# Editing a minibinder against an EthD domain-containing protein

The target is an EthD domain-containing protein from Capronia.

Target sequence: MLVLTICAFRKAGMGEDEFHHYMSEIHAPLIRDLLVKHGITRYSMTHNTTHTRSLVPQIQDSQFANNNAYDMVTQIRFPEIDNFVSFRNDPFYVEKIMPDHDRFTDPDRVL

Starting binder: SSNEIGFILYDEDTGEMEVYDKNGNLLYAKDKDSKYYDDDPYAIFTDDNTLIFVTRNGGVLVIPLGPTDILDL

In silico complex, binder last:
Amino acid sequence: MLVLTICAFRKAGMGEDEFHHYMSEIHAPLIRDLLVKHGITRYSMTHNTTHTRSLVPQIQDSQFANNNAYDMVTQIRFPEIDNFVSFRNDPFYVEKIMPDHDRFTDPDRVL
Amino acid sequence: SSNEIGFILYDEDTGEMEVYDKNGNLLYAKDKDSKYYDDDPYAIFTDDNTLIFVTRNGGVLVIPLGPTDILDL
Repeated sequence: MLVLTICAFRKAGMGEDEFHHYMSEIHAPLIRDLLVKHGITRYSMTHNTTHTRSLVPQIQDSQFANNNAYDMVTQIRFPEIDNFVSFRNDPFYVEKIMPDHDRFTDPDRVL
Repeated sequence: SSNEIGFILYDEDTGEMEVYDKNGNLLYAKDKDSKYYDDDPYAIFTDDNTLIFVTRNGGVLVIPLGPTDILDL
């Protein structure tokens, strides 16, 4: 199995509770059926909170600073790269899912 | 100066790993034949909501992550 891990930042001005709510209640349900269609076996989103960020200065040095700034980490699990490629190339992804990224992230931080 | 990690592709069966910046430039690759980096991955998630980073300087960072939403498909 392949695991794709995506490091993401929330849109400027979007609070962490608003972001978490949008991702869990709007964005994830939007993509669920397309994930199943293309044979993706797991989709997870893990959030950094104000609390978890406050712990980072206690346990890291400066070489981790950028890696620890992410607001969310997404993991996508699939058997082969073609599962993910077909998902990303699906007209529903291109027309509905890709534009939805503008609601919760800025263009300069989108994969 | 795009050294910030964007995404990581990991093969659970081989242990092969590729690390990319946000623009898709390869930052690091560990293959099955690499003796130099066999035991030192740059980033791994664990099942217990813990993010582990290993730097090329041998540093280890354990980040307790917040809420996780999972879609088992």

Every structure and binding change here is a computed prediction, not a laboratory measurement.

## Step 1: I70→Y

Does I70→Y impair the binder's predicted binding?

Result: No, it improves it, and the edit is kept. In the binder's strand, isoleucine lies against target R42, whereas tyrosine reaches target S44. The broader ring may cover this stretch of target strand better.

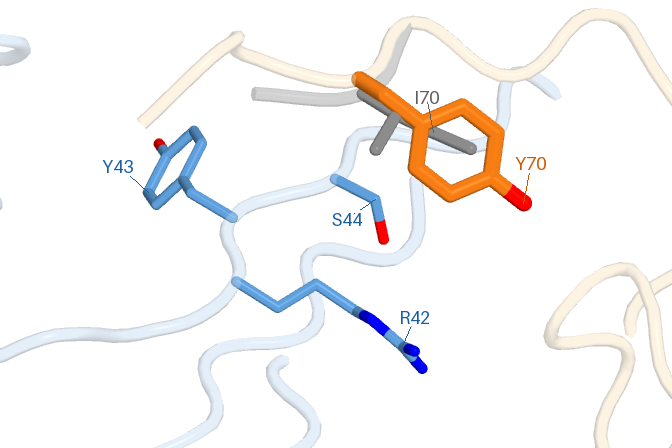
I70→Y beside target R42, Y43 and S44, with the old side chain gray, the new one orange and target residues blue. Only one of the repeated predictions is pictured each time, with dashes for its possible hydrogen bonds; a bond that most other predictions lack is treated as absent in the text.

## Step 2: I5→L and D13→N

What's the verdict on I5→L with D13→N?

Result: Very unfavourable, with far weaker predicted binding; both are dropped. Beforehand, these loop residues hydrogen-bond to the target, I5 through its backbone to Y70 and D13 to the backbone of M1. The edited binder cannot be placed reliably, so contacts offer no explanation.

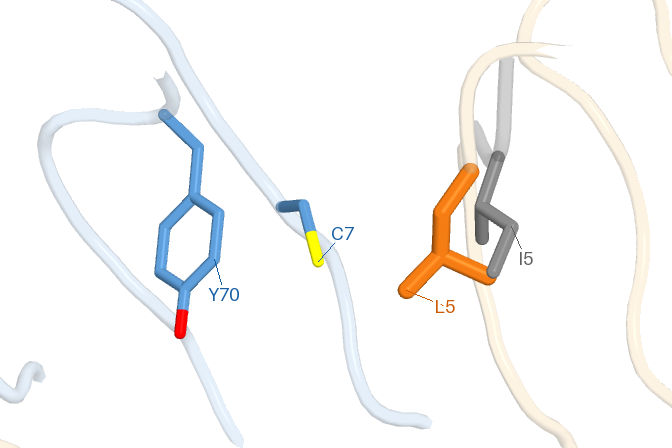
I5→L near target C7 and Y70.

## Step 3: P67→L

If we introduce P67→L, should we expect the binder to improve?

Result: No, expect a decline, so proline stays. Leucine keeps the backbone hydrogen bond to target H47 but loses proline's contact with target H20. Proline's rigid ring may also help shape this binder strand.

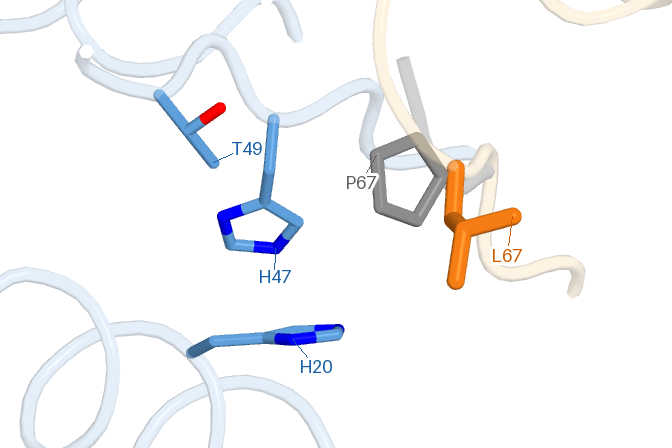
P67→L with target H20, H47 and T49.

## Step 4: L71→A

Is L71→A expected to be affinity-enhancing or affinity-reducing?

Result: Expected to be reducing, so leucine stays. From a binder loop, it spans target Y43 and the helix residues A28 and R32. Alanine keeps the backbone bond and contact with Y43 but falls short of the helix, probably leaving a gap.

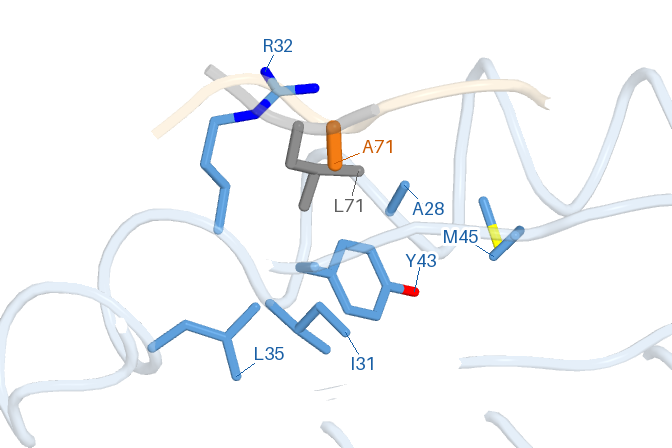
L71→A near target A28, R32 and Y43.

## Step 5: I5→L

Does I5→L alone impair predicted binding?

Result: Yes, and it is dropped. Leucine touches target C7 but loses the backbone hydrogen bond to target Y70, perhaps because its different branching shifts the loop. The decline is smaller than in step 2, suggesting that D13→N adds harm there.

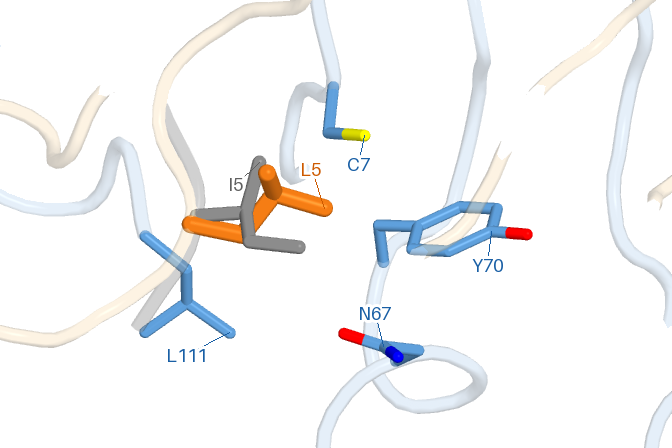
I5→L near target C7, N67 and Y70.

## Step 6: L73→V

What's the verdict on L73→V?

Result: Unfavourable, with weaker predicted binding; leucine stays. The binder's last residue nestles among target L35, V36, I40, T41 and R42. The shorter valine misses I40 and probably underfills this partly hydrophobic pocket.

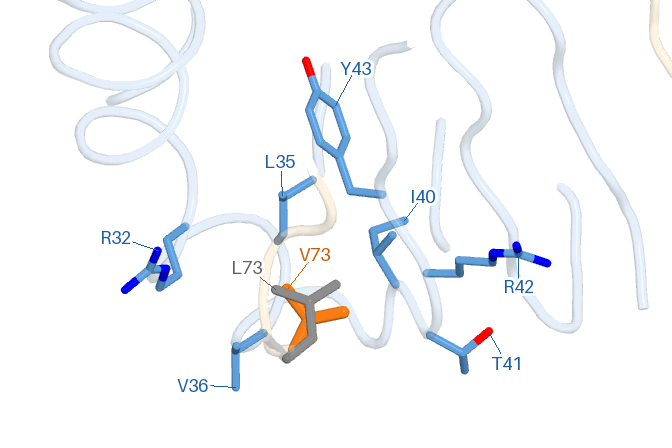
L73→V among target L35, V36, I40, T41 and R42.

## Step 7: S2→N and T50→V

If we introduce S2→N and T50→V, should we expect improvement?

Result: Yes, improvement is expected, and both join the best design so far. Neither original loop residue holds a steady contact, nor does N2. V50, however, meets target T46 and V73, while binder I52 and F53 gain target T5 and Q63. Replacing a hydroxyl with a methyl plausibly suits this patch, though neither edit is tested alone.

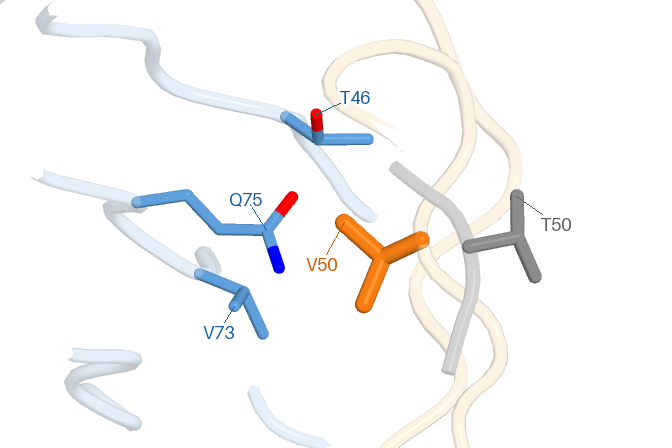
T50→V near target T46, V73 and Q75.

## Step 8: D11→M and P64→H

Are D11→M and P64→H together expected to enhance or reduce affinity?

Result: Expected to reduce it sharply; both are dropped. Binder position 11 touches target L2 either way. Histidine trades proline's contacts with target T46, N48 and V73 for T52, L55, V56 and I59, and binder V50 loses its patch. The bulkier ring may displace the loop, although the edits are not separated.

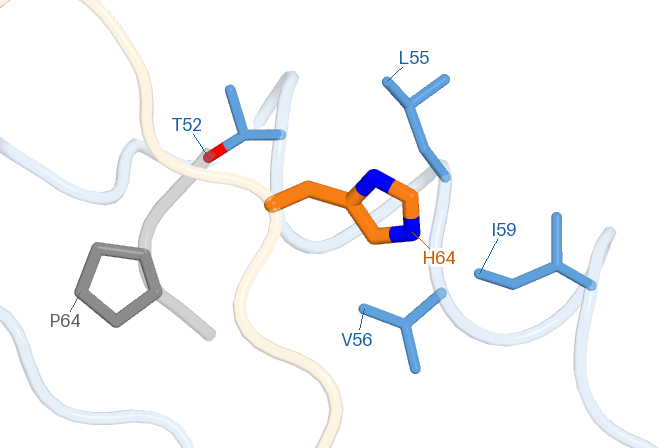
P64→H near target T52, L55, V56 and I59, with the old binder laid onto the new pose.

## Step 9: E4→D and Y10→F

Do E4→D and Y10→F impair predicted binding?

Result: No, it is left intact, but without a gain neither is kept. The shorter aspartate loses the salt bridge to target R109 and only grazes target N68 and Y70. Phenylalanine preserves the backbone pairing with target V3. Neither that salt bridge nor the tyrosine hydroxyl appears essential.

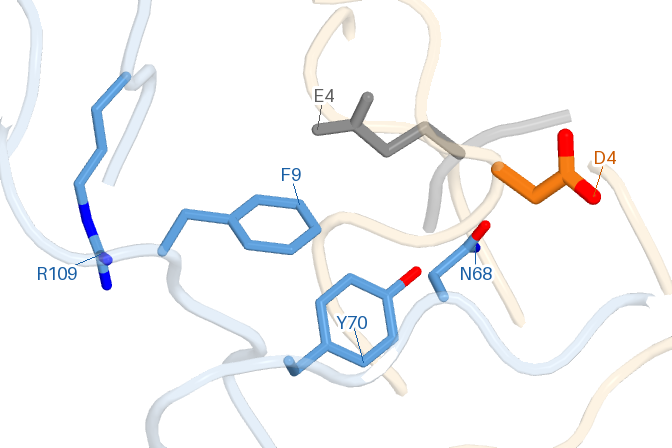
E4→D near target F9, N68, Y70 and R109.

## Step 10: N3→K and G59→N

What's the verdict on N3→K with G59→N?

Result: Favourable: predicted binding improves, and both are kept. Where N3 only brushes target N68, K3 hydrogen-bonds to it through the backbone. Binder loop position 59 has no lasting contact before or after. Binder G6 also loses its pairing with target C7, so the contacts neither clearly explain the gain nor single out an edit.

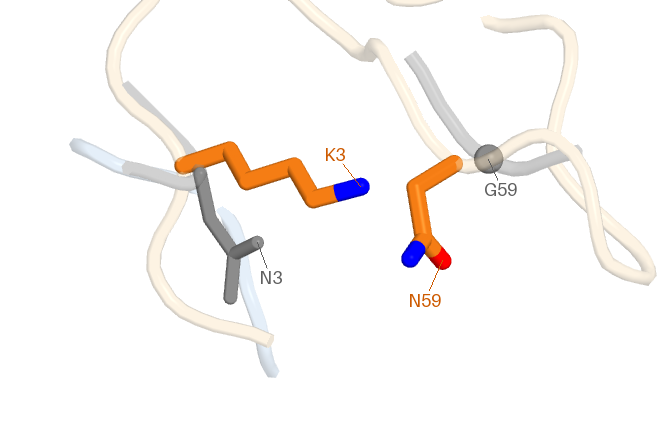
N3→K and G59→N, with no target residue close enough to draw.

## Step 11: E4→I and V62→A

If we introduce E4→I and V62→A, should we expect improvement?

Result: No, expect a steep decline; both are dropped. Isoleucine gives up glutamate's contact with target F9. Alanine gives up valine's fit against target C7 and V73, making only glancing contacts. Lost hydrophobic packing is a plausible cause, but either loop edit could contribute.

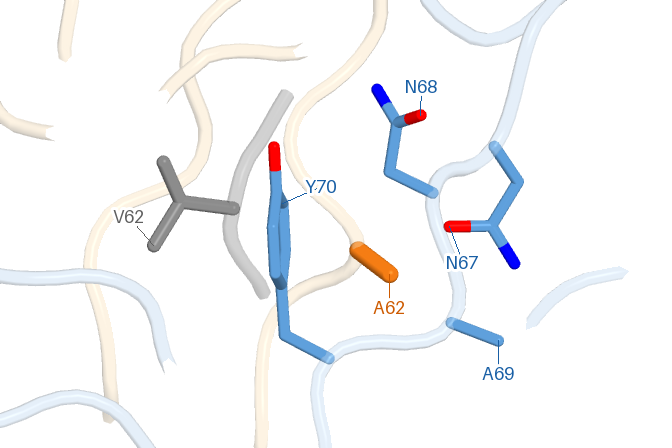
V62→A near target N67, N68, A69 and Y70, with the old binder laid onto the new pose.

## Step 12: I8→V

Is I8→V expected to be affinity-enhancing or affinity-reducing?

Result: Expected to be neither, so isoleucine stays. This binder strand position pairs with target T5 through its backbone. Valine preserves the bond and, being β-branched like isoleucine, suits a strand.

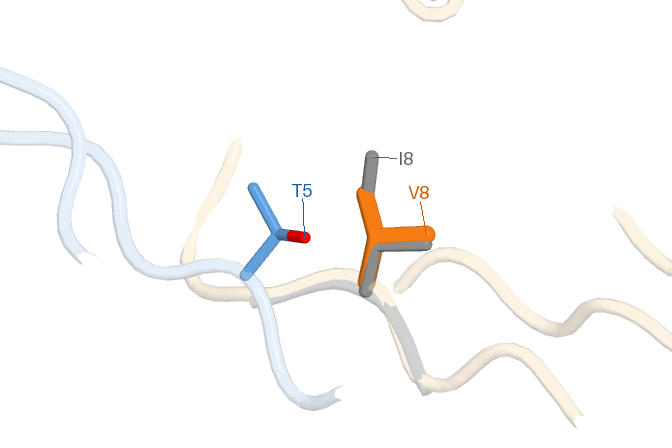
I8→V beside target T5.

## Step 13: F7→Y and L73→I

Do F7→Y and L73→I impair predicted binding?

Result: No, it is essentially unchanged, and neither is kept. In the binder's strand, tyrosine retains contact with target L4 and adds I6 and V110. Isoleucine keeps all of leucine's neighbours, including the target I40 that valine misses in step 6, suggesting that size matters more than branching there.

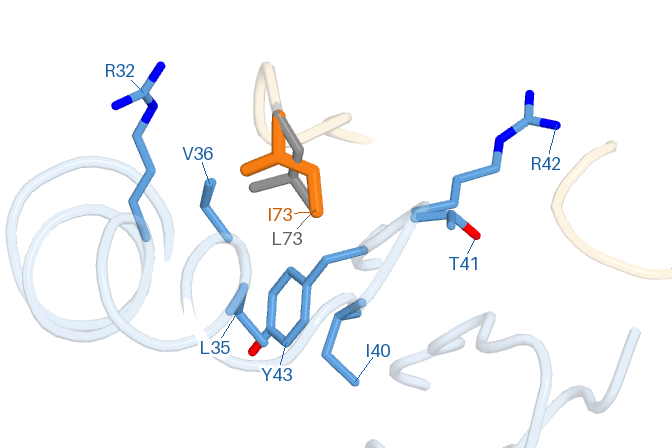
L73→I among target L35, V36, I40, T41 and R42.

## Step 14: D48→W and L61→A

What's the verdict on D48→W with L61→A?

Result: Unfavourable, with weaker predicted binding; both are dropped. Tryptophan forfeits aspartate's salt bridge to target R42 and backbone bond to target T46, and finds no stable replacement. Alanine keeps target N67 but loses F64 and N66. Either loop's loss could explain the decline.

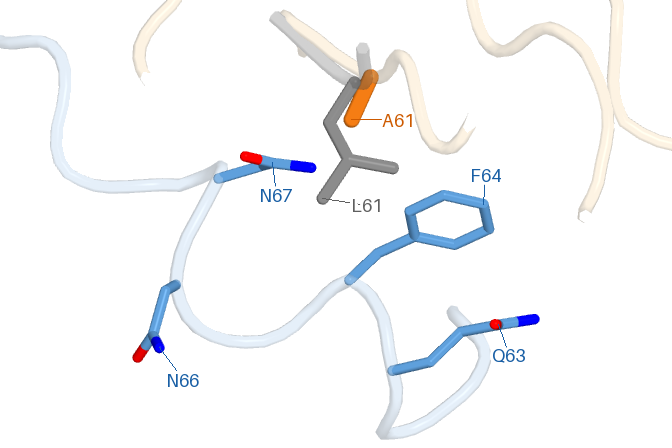
L61→A near target Q63, F64, N66 and N67.

## Step 15: F45→K

If we introduce F45→K, should we expect improvement?

Result: No, expect a decline, so phenylalanine stays. It only skims target Q75, and lysine makes no steady contact. Yet nearby binder D48 loses its bonds to target R42 and T46, so the ring may act indirectly by supporting that loop.

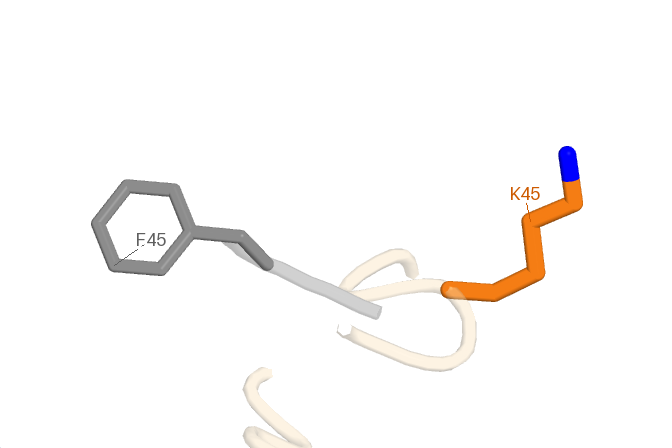
F45→K, with the old binder laid onto the new pose and no target residue close enough to draw.

## Step 16: F7→H and E12→K

Are F7→H and E12→K together expected to enhance or reduce affinity?

Result: Expected to reduce it greatly; both are dropped. Histidine still touches target L4, though it is more polar. Lysine keeps the backbone bond to target M1 but replaces the salt bridge to target R77 with neighbouring positive charges. Repulsion is a likely contributor, though not isolated.

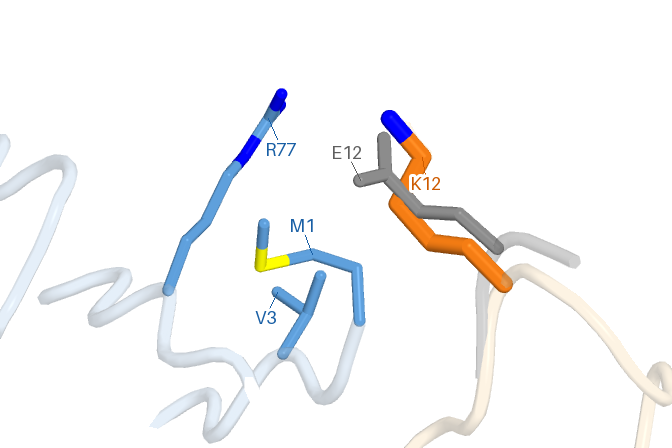
E12→K near target M1, V3 and R77.

## Step 17: E12→Y and F53→E

Do E12→Y and F53→E impair predicted binding?

Result: Yes, severely, and both are dropped. Tyrosine rests against target R77 but cannot form a salt bridge. At binder loop position 53, glutamate loses the ring's contacts with target Q63 and F64. Both E12 replacements remove the acid, which suggests it matters, but each comes with another edit.

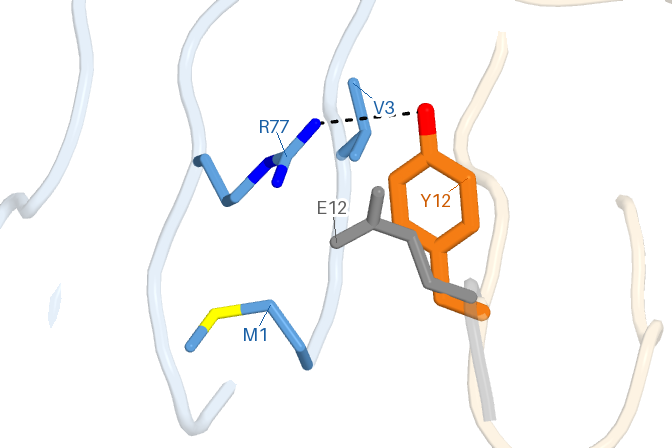
E12→Y near target M1, V3 and R77.

## Step 18: I8→A and L61→A

What's the verdict on I8→A with L61→A?

Result: Very unfavourable, with much weaker predicted binding; both are dropped. A8 still pairs with target T5, while A61 loses target F64 and N66 and merely grazes N67 and N68. The fall exceeds that of step 14, which shares L61→A, hinting that alanine supports the binder's strand less well than isoleucine or valine.

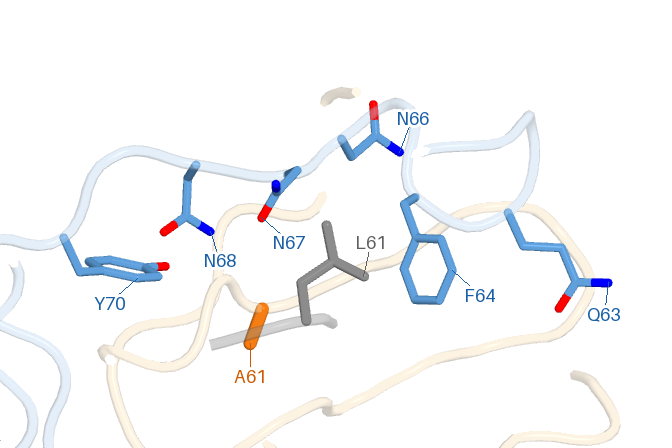
L61→A near target F64, N66, N67 and N68.

## Step 19: D47→E and V62→I

If we introduce D47→E and V62→I, should we expect improvement?

Result: No, expect a decline; both are dropped. Glutamate preserves this binder loop's salt bridges to target R42 and R77. Isoleucine loses valine's contacts with target C7 and V73, as alanine largely does in step 11. This suggests a site sized for valine, though neither replacement is tested alone.

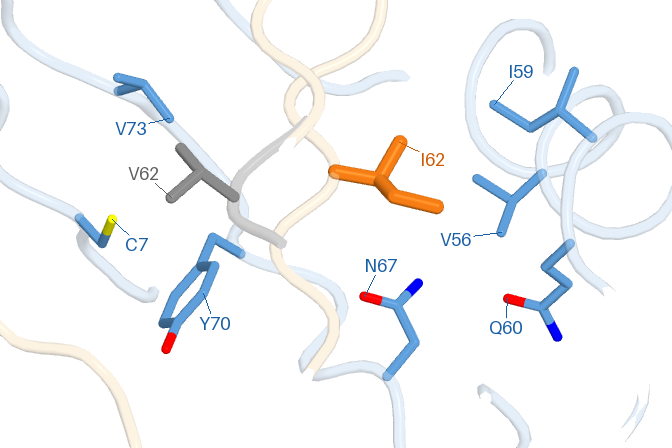
V62→I near target C7, N67 and V73.

## The final design

The best design overall comes from step 10. It carries S2→N, N3→K, T50→V, G59→N and I70→Y, and is predicted to bind far better than the starting binder, with a confidently modelled interface.

Final binder: SNKEIGFILYDEDTGEMEVYDKNGNLLYAKDKDSKYYDDDPYAIFTDDNVLIFVTRNGNVLVIPLGPTDYLDL

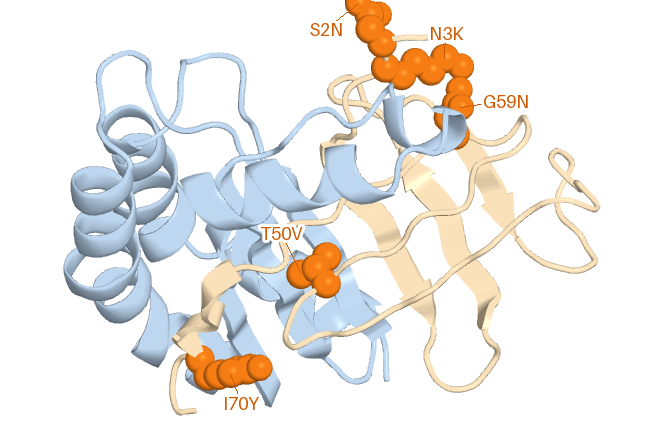
The final complex, with the target pale blue, the binder pale orange and side chains that differ from the start as orange spheres.

## What this target wants from a binder

The predictions favor backbone pairing along two target strands: binder positions 8, 10 and 12 with target T5, V3 and M1, and binder positions 66–71 with target H47, M45 and Y43.

Single edits favor isoleucine at binder position 5, isoleucine or valine at 8, phenylalanine at 45, proline at 67, tyrosine at 70 and leucine at 71. Position 73 appears to need the bulk of leucine or isoleucine to reach target I40.

Paired edits, less decisively, favor acids at binder positions 12, 47 and 48 facing target R77 and R42. They also favor valines at 50 and 62 and proline at 64 around target V73, with F53 and L61 against target F64.

The predictions argue against shrinking the hydrophobic anchors, enlarging binder positions 62 and 64, placing a positive charge beside target R77, and assuming that a residue with little direct contact is free to change.